Case study: a nanobody against a GIY-YIG domain-containing protein

The target is the GIY-YIG domain-containing protein from Halanaerobium saccharolyticum, and the binder is a nanobody; residues are numbered sequentially along each chain.

Target sequence: MNTIKIGNKTFEEWQEQWIEIGEYKNIDFSKYNKNIGIYKIILDKKVVYIGRATEYDNGGFRKRLSDYTRKSESARSYNSGKKLKQNIKNADIEIIIVGNDLAAVEITKRLEHLMIAIHWPKWNRN

Starting nanobody: QVQLQESGGGVVGPGGSLRLACAFSGRISSFRVLAWFRQTPGEERDFVAAIRNEDGPQSYGDFVEGRFTITRDNAKNTVNLQMNFLKPEDTADYYCAAIGIGPAGLLIIYWGQGTQVTVSS

Predicted structure:
Amino acid sequence: MNTIKIGNKTFEEWQEQWIEIGEYKNIDFSKYNKNIGIYKIILDKKVVYIGRATEYDNGGFRKRLSDYTRKSESARSYNSGKKLKQNIKNADIEIIIVGNDLAAVEITKRLEHLMIAIHWPKWNRN
Amino acid sequence: QVQLQESGGGVVGPGGSLRLACAFSGRISSFRVLAWFRQTPGEERDFVAAIRNEDGPQSYGDFVEGRFTITRDNAKNTVNLQMNFLKPEDTADYYCAAIGIGPAGLLIIYWGQGTQVTVSS
Repeated sequence: MNTIKIGNKTFEEWQEQWIEIGEYKNIDFSKYNKNIGIYKIILDKKVVYIGRATEYDNGGFRKRLSDYTRKSESARSYNSGKKLKQNIKNADIEIIIVGNDLAAVEITKRLEHLMIAIHWPKWNRN
Repeated sequence: QVQLQESGGGVVGPGGSLRLACAFSGRISSFRVLAWFRQTPGEERDFVAAIRNEDGPQSYGDFVEGRFTITRDNAKNTVNLQMNFLKPEDTADYYCAAIGIGPAGLLIIYWGQGTQVTVSS
């Protein structure tokens, strides 16, 4: 069986790295202020969105994930950003921590694209 | 069981266009994702574009920036990559892949032989 490698891990090895961090409204995001990687948003036991946090020196996961509940209109995704703001409070969140430096940013981008292609979440398509 | 063969590579100037084709034979219906990757010497294969085998939604790597379009032609059993506004950074070997989910969730990947794209002035 051929594999796809991203950095030092295969896709399957990355799939083992998902961490359940709980329901969005209950998460203390300050714990992830300098961590970057990918996240998946789960509603009704279905993955509805996969995204990335890449600003390791500007809040990492904390900033990226907390932005969904801001009242200002700052989301870059048009339809998906609005759907996420409306639904995310009760969603389950999982993350893969890739790292905290520039090399981890490139791995994170590649990992996100492959995860989206494989999982094909309904809100990534807009 | 599945064979993939790329074609359409070549040499083109910056700003030019190429159309890559991936012809496949065998049982492709068990594969959920058809994709293009690219590779430069000494680097990992990097994701370019993917299309779902049955319903046609597409995804692209960030570097594509709207310049490439992946399409599926079921009648001809091909997956095509239209590449526009090519840059020197797009120079690579381009590989077609059929990707499925096997037992225990493992990926099953069939690769083509590759086709070289060279963008030079």

Nothing here was measured in a laboratory: the structures are computed, and each effect is called from how a structure prediction model rates the interface.

The first variant carries one mutation in CDR3, L106W. It is computed to be neutral, so the starting design stays the baseline. L106 rests against the target's E12, on a helix, and W106 does the same. The larger aromatic ring finds no additional partner, which may be why the prediction hardly moves.

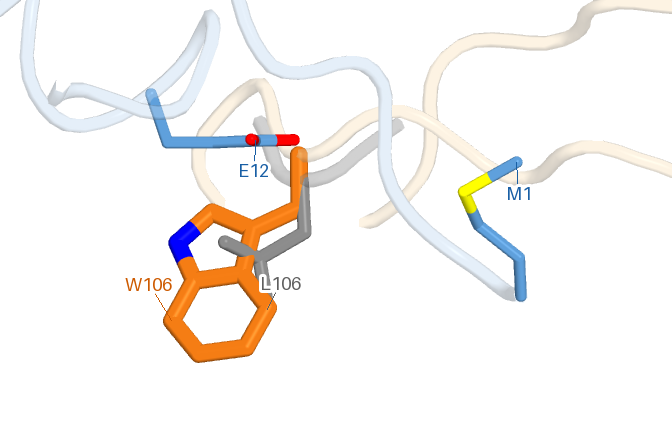
Close-up of L106W, with the old side chain in gray, the new one in orange and the target's M1 and E12 in blue. In every panel, a dashed line is a polar contact in that particular model; the text follows the consensus of the predictions, so the two can differ.

The next variant combines P57V in CDR2 with I101R and L107D in CDR3. It is predicted to impair binding severely, and the baseline is kept. In the baseline, P57 lies against the target's W120, I101 only grazes I118, and L107 sits among F11, E12 and I118 while its backbone hydrogen-bonds to E12. The model finds no reliable placement for the variant, so its new contacts cannot be read. Putting an acidic side chain near apolar F11 and I118, and close to acidic E12, is a likely problem, but the three mutations cannot be separated here.

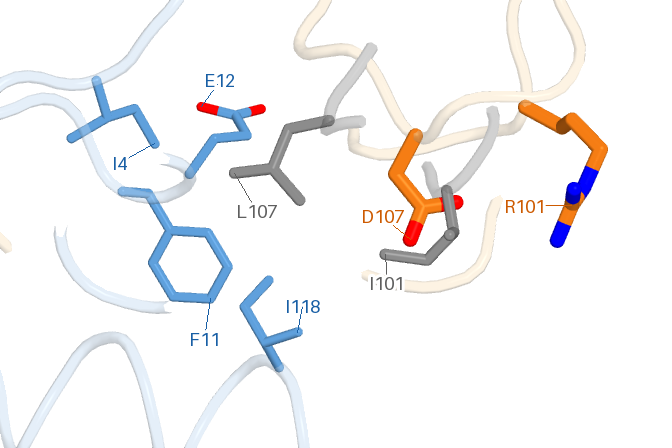
Close-up of L107D and I101R, with the variant laid onto the earlier design's pose, beside the target's I4, F11, E12 and I118.

L107I changes that same CDR3 position alone, and keeps it apolar. Predicted affinity decreases, and L107 remains in the baseline. I107 still touches the target's F11 and I118, but it loses both its contact with E12 and the backbone hydrogen bond there. Elsewhere, the nanobody's E43 gains a salt bridge with the target's R110, while the nanobody's R52 comes close to R125, which has the same charge. Isoleucine is as greasy as leucine but branches right next to the backbone, and that difference in shape may be what disturbs this contact.

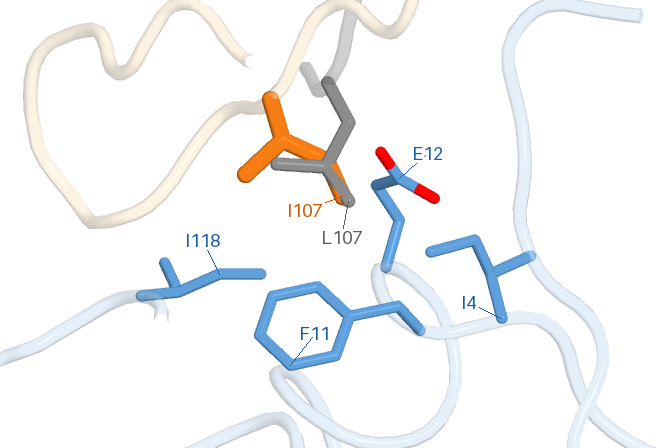
Close-up of L107I beside the target's I4, F11, E12 and I118.

R52K/P57Q/I109K alters two CDR2 positions and one in CDR3. The variant underperforms the baseline in silico and is set aside. K52 still lies against the target's W120, as R52 did, but now sits near the like-charged R125. Q57 keeps the W120 contact and adds R125, including a hydrogen bond. I109, which had nestled against N2, T3 and I4, becomes a lysine with no lasting contact. The whole pose shifts: S59 gains a hydrogen bond to the backbone of A117 and A104 meets Q15 and E16, but E44 loses I6 and the backbone of G7, and D46 loses its salt bridge with R110. Replacing an apolar side chain with a charged one at 109 may contribute, though the mutations were not tested apart.

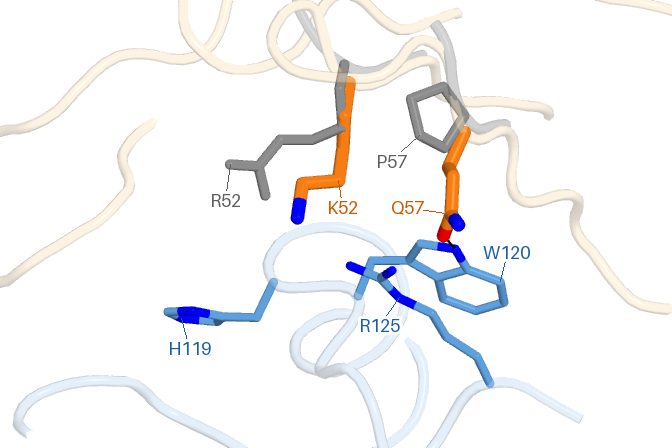
Close-up of R52K and P57Q, with the old binder laid onto the new pose, beside the target's H119, W120 and R125.

R52V isolates a change at the CDR2 arginine. It is computed to be strongly unfavorable, and the baseline keeps R52. That arginine lies along the target's W120; with valine, the model no longer settles on a dependable arrangement. Valine is shorter and uncharged, so it probably cannot replace the arginine's broad contact with the tryptophan, although the missing pose leaves this uncertain.

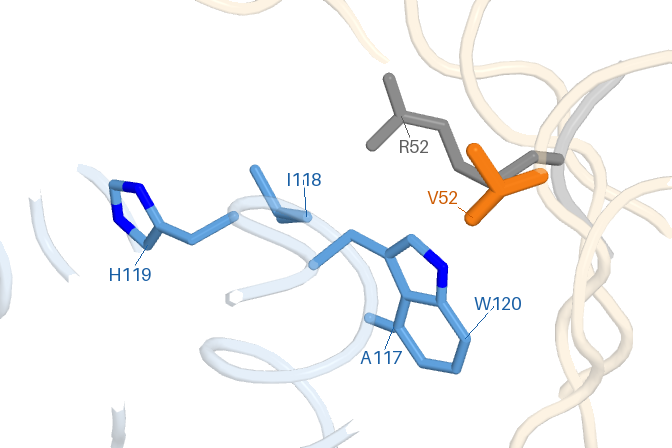
Close-up of R52V beside the target's A117, I118, H119 and W120.

R52G/P57L/I99W touches CDR2 twice and CDR3 once. The variant is predicted to bind less well than the baseline, which is unchanged. G52 merely brushes the target's W120, and L57 leaves W120 for R125. W99 does gain ground, since I99 had only skimmed I4 and I118 and the tryptophan lies against A117 and I118. R32 also gains a hydrogen bond to the backbone of H119, V33 reaches W120 and F37 meets L114. Against that, L106 loses E12, L107 loses its backbone hydrogen bond to E12, and I109 loses T3. Glycine has no side chain with which to cover W120, a plausible part of the cost, but the share of each mutation is unknown.

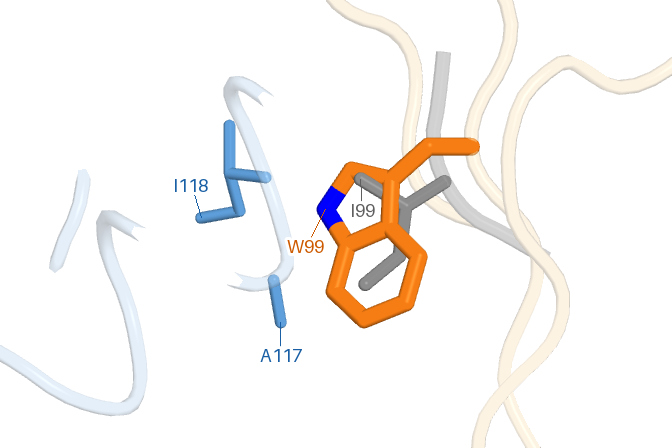
Close-up of I99W, with the old binder laid onto the new pose, beside the target's A117 and I118.

G102L/L106E/I109V makes three changes within CDR3. It is predicted to improve binding and becomes the new baseline. L102, like G102 before it, has no lasting contact with the target. E106 stays against E12, where L106 had been. V109 keeps the apolar contacts with N2, T3 and I4 and adds a hydrogen bond between its backbone and that of N2. Away from the mutations, the nanobody's R52 gains a hydrogen bond to the backbone of I118. The new hydrogen bonds may help, but the gain belongs to the group; nothing here shows which mutation matters, and two acidic residues side by side at 106 and E12 offer no obvious benefit.

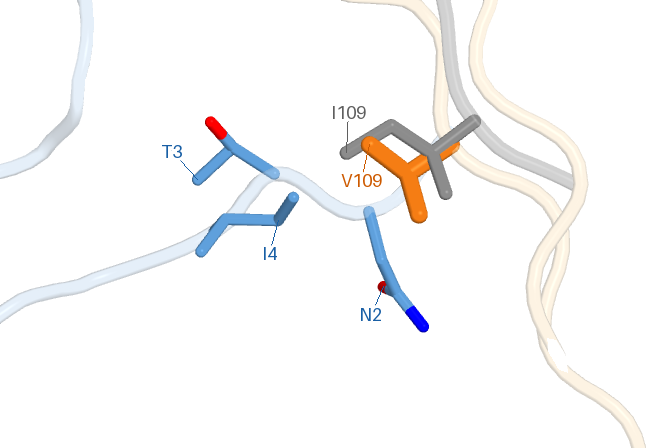
Close-up of I109V beside the target's N2, T3 and I4.

I101R/E106K/I108P, again all in CDR3, is tested on this updated design. The model expects weaker binding, and the baseline stands. I101 had grazed the target's I118, whereas R101 makes no steady contact. K106 only brushes E12, despite its opposite charge, where E106 had rested against it. I108 had covered M1, while P108 just reaches N2. The hydrogen bond from R52 to the backbone of I118 is also gone. The general thinning of contacts fits the result, without singling out one mutation.

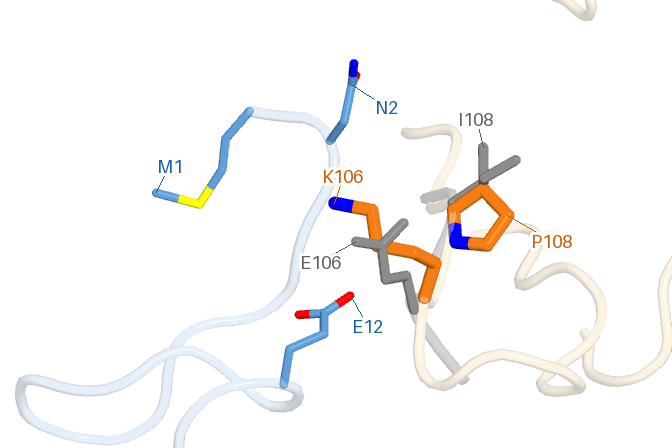
Close-up of E106K and I108P beside the target's M1, N2 and E12.

L107V returns to the CDR3 leucine with a smaller apolar residue. Predicted affinity decreases sharply, and L107 is retained. V107 itself keeps every listed contact: F11, I118 and the backbone hydrogen bond to E12. The losses lie nearby, where F37 comes away from the target's I4 and V109 from N2 and T3. Valine, like isoleucine, branches next to the backbone, so side-chain shape may again be at fault, but the contacts do not fully explain so large a drop.

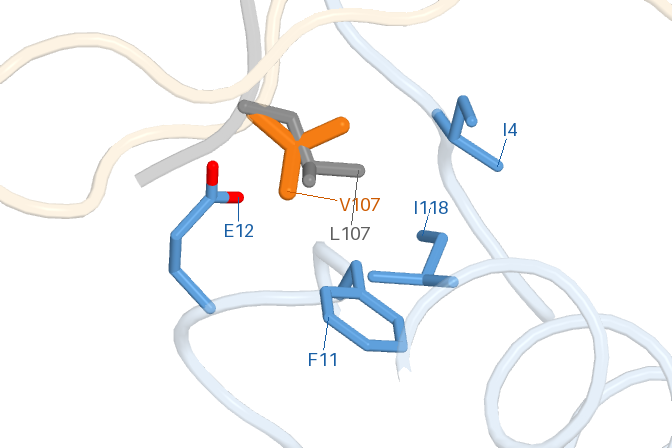
Close-up of L107V beside the target's I4, F11, E12 and I118.

L107E places an acid at this position, with no other change. It is computed to be highly unfavorable, and the baseline is not altered. The leucine's apolar contacts with F11 and I118 have no dependable counterpart, because the model yields no trustworthy pose. A negative charge is poorly suited to a greasy pocket beside the target's own acidic E12, which is the likeliest reason.

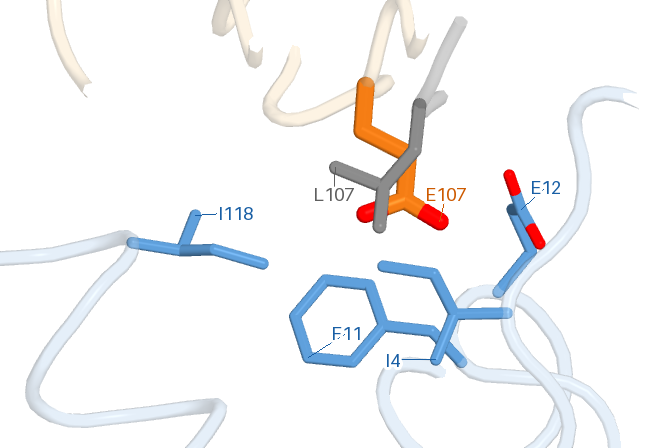
Close-up of L107E beside the target's I4, F11, E12 and I118.

Q58T is a mutation in CDR2. It performs on a par with the baseline in silico and is not carried forward. Both Q58 and T58 only skirt the target's W120, and the one gain is elsewhere, where I99 now touches I118. A side chain so marginal to the interface probably has little influence on it.

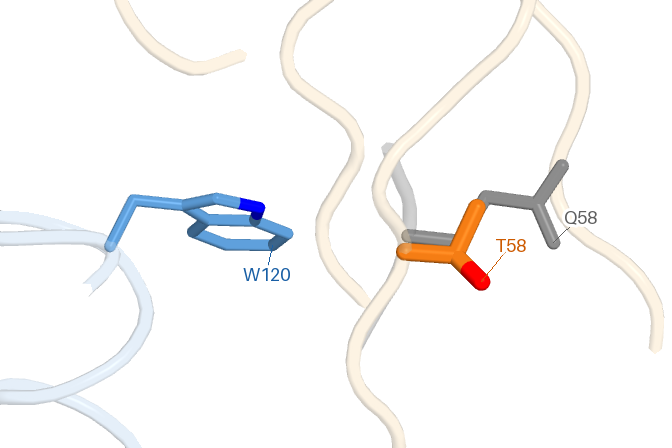
Close-up of Q58T beside the target's W120.

P57V/I101L/L107R pairs one CDR2 mutation with two in CDR3. The variant is predicted to be far poorer than the baseline, which remains in place. P57 lies against W120, I101 grazes I118, and L107 holds F11, I118 and the backbone hydrogen bond to E12; none of these can be followed in the variant, which lacks a reliable pose. R107 could in principle attract E12, yet it also puts a charge against apolar F11 and I118, a probable source of trouble. The combination itself does not prove that.

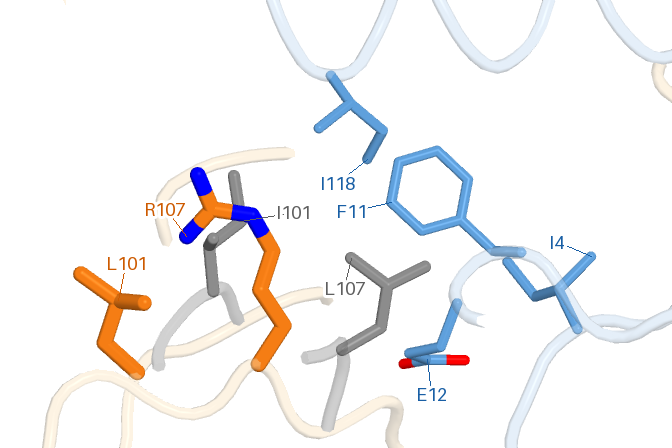
Close-up of L107R and I101L, with the variant laid onto the earlier design's pose, beside the target's I4, F11, E12 and I118.

V33T swaps an apolar CDR1 residue for a polar one of similar size. It outperforms the baseline in silico and replaces it. V33 had only light contact with the target's A117 and I118. T33 lies against A117, and its side chain hydrogen-bonds to the backbone of A117 and to W120. R32 gains a hydrogen bond to the backbone of I118 and A50 now meets W120, while R52 gives up its own bond to the backbone of I118. Threonine's hydroxyl can form hydrogen bonds that valine cannot, which probably accounts for the predicted gain.

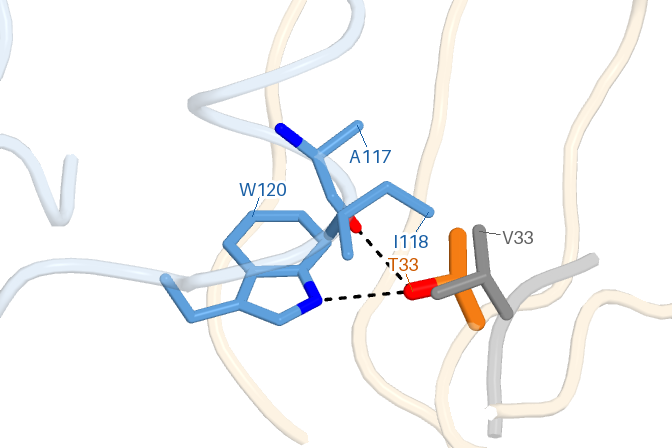
Close-up of V33T beside the target's A117, I118 and W120.

A50W puts the largest natural side chain at a small CDR2 position. It is predicted to impair binding severely, so A50 stays in the baseline. A50 touches only W120, whereas W50 spreads over I116, A117 and W120, and R52 gains a hydrogen bond to the backbone of A117. In exchange, T33 loses its hydrogen bond to W120, R32 loses the one to the backbone of I118, and F47 comes away from A117. The bulk probably crowds its neighbors, so that more contact at one residue does not mean a better interface.

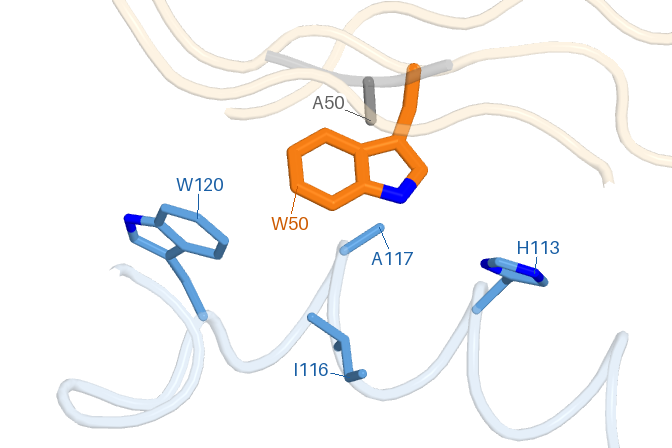
Close-up of A50W beside the target's H113, I116, A117 and W120.

I101L exchanges one apolar CDR3 residue for another. It makes no real difference to the prediction, and the baseline keeps I101. Either side chain rests against the target's I118. With size and greasiness almost the same, a neutral result is unsurprising.

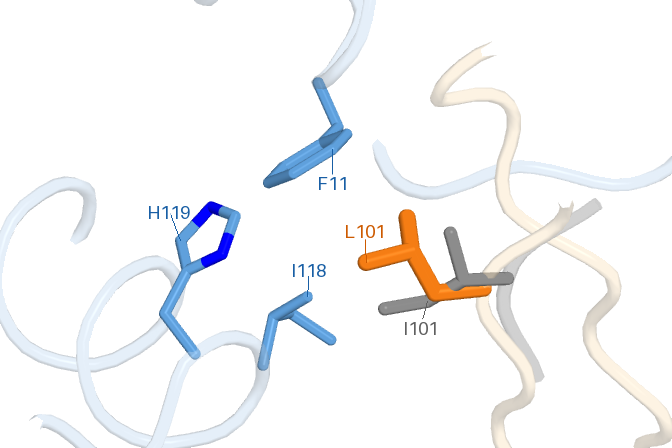
Close-up of I101L beside the target's F11, I118 and H119.

L107M tries a long, flexible apolar side chain at the CDR3 leucine position. Its predicted binding is about equal to the baseline's, and L107 is kept. M107 holds F11, I118 and the backbone hydrogen bond to E12, and extends to T3, I4 and L114. I101 also gains F11, but E106 loses its contact with E12. Methionine is apolar and, like leucine, unbranched next to the backbone, which may explain why it is tolerated.

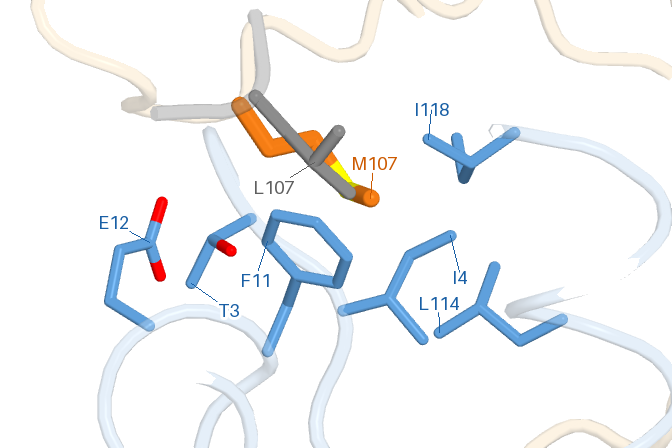
Close-up of L107M beside the target's T3, I4, F11, E12, L114 and I118.

The overall best is therefore the baseline set by V33T, which differs from the starting nanobody by V33T/G102L/L106E/I109V and is predicted to bind far better than it.

Final nanobody: QVQLQESGGGVVGPGGSLRLACAFSGRISSFRTLAWFRQTPGEERDFVAAIRNEDGPQSYGDFVEGRFTITRDNAKNTVNLQMNFLKPEDTADYYCAAIGILPAGELIVYWGQGTQVTVSS

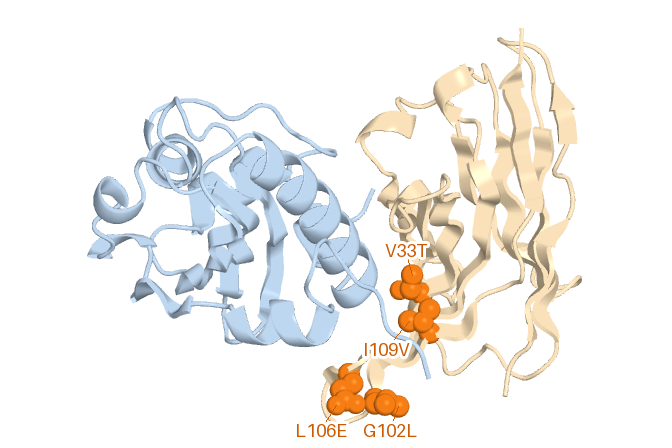
The whole final complex, with the target in pale blue, the nanobody in pale orange and the side chains that differ from the start as orange spheres.

What the predictions favor is an apolar CDR3 anchor, a well-covered tryptophan and a few well-placed polar contacts. At 107, facing the target's F11 and I118, leucine and methionine serve equally well; isoleucine and valine are predicted to be worse, and glutamate much worse. Aspartate and arginine appeared there only in failing combinations. At 101, isoleucine and leucine are interchangeable, while arginine appeared only in losing groups. Position 109, beside N2, T3 and I4, appears to want a modest apolar residue: valine came with an improved group and lysine with a losing one, so the evidence is indirect.

Around the target's W120, the predictions favor arginine at 52, threonine at 33 and a small residue at 50. Valine at 52 is strongly unfavorable by itself, and lysine and glycine there came only in weaker groups. Every replacement of P57 also came in a losing group, so keeping the proline is cautious rather than proven. Positions 58 and 106 look more tolerant, although lysine at 106 came with a loss and the value of glutamate there is unresolved.

Finally, E44 and D46 form salt bridges with the target's R110, and D62 forms one with the target's R52. These acids were never mutated, but their charges suit their partners and are sensible to keep. The main things to avoid are charge at 107, branching next to the backbone at 107, and bulk at 50.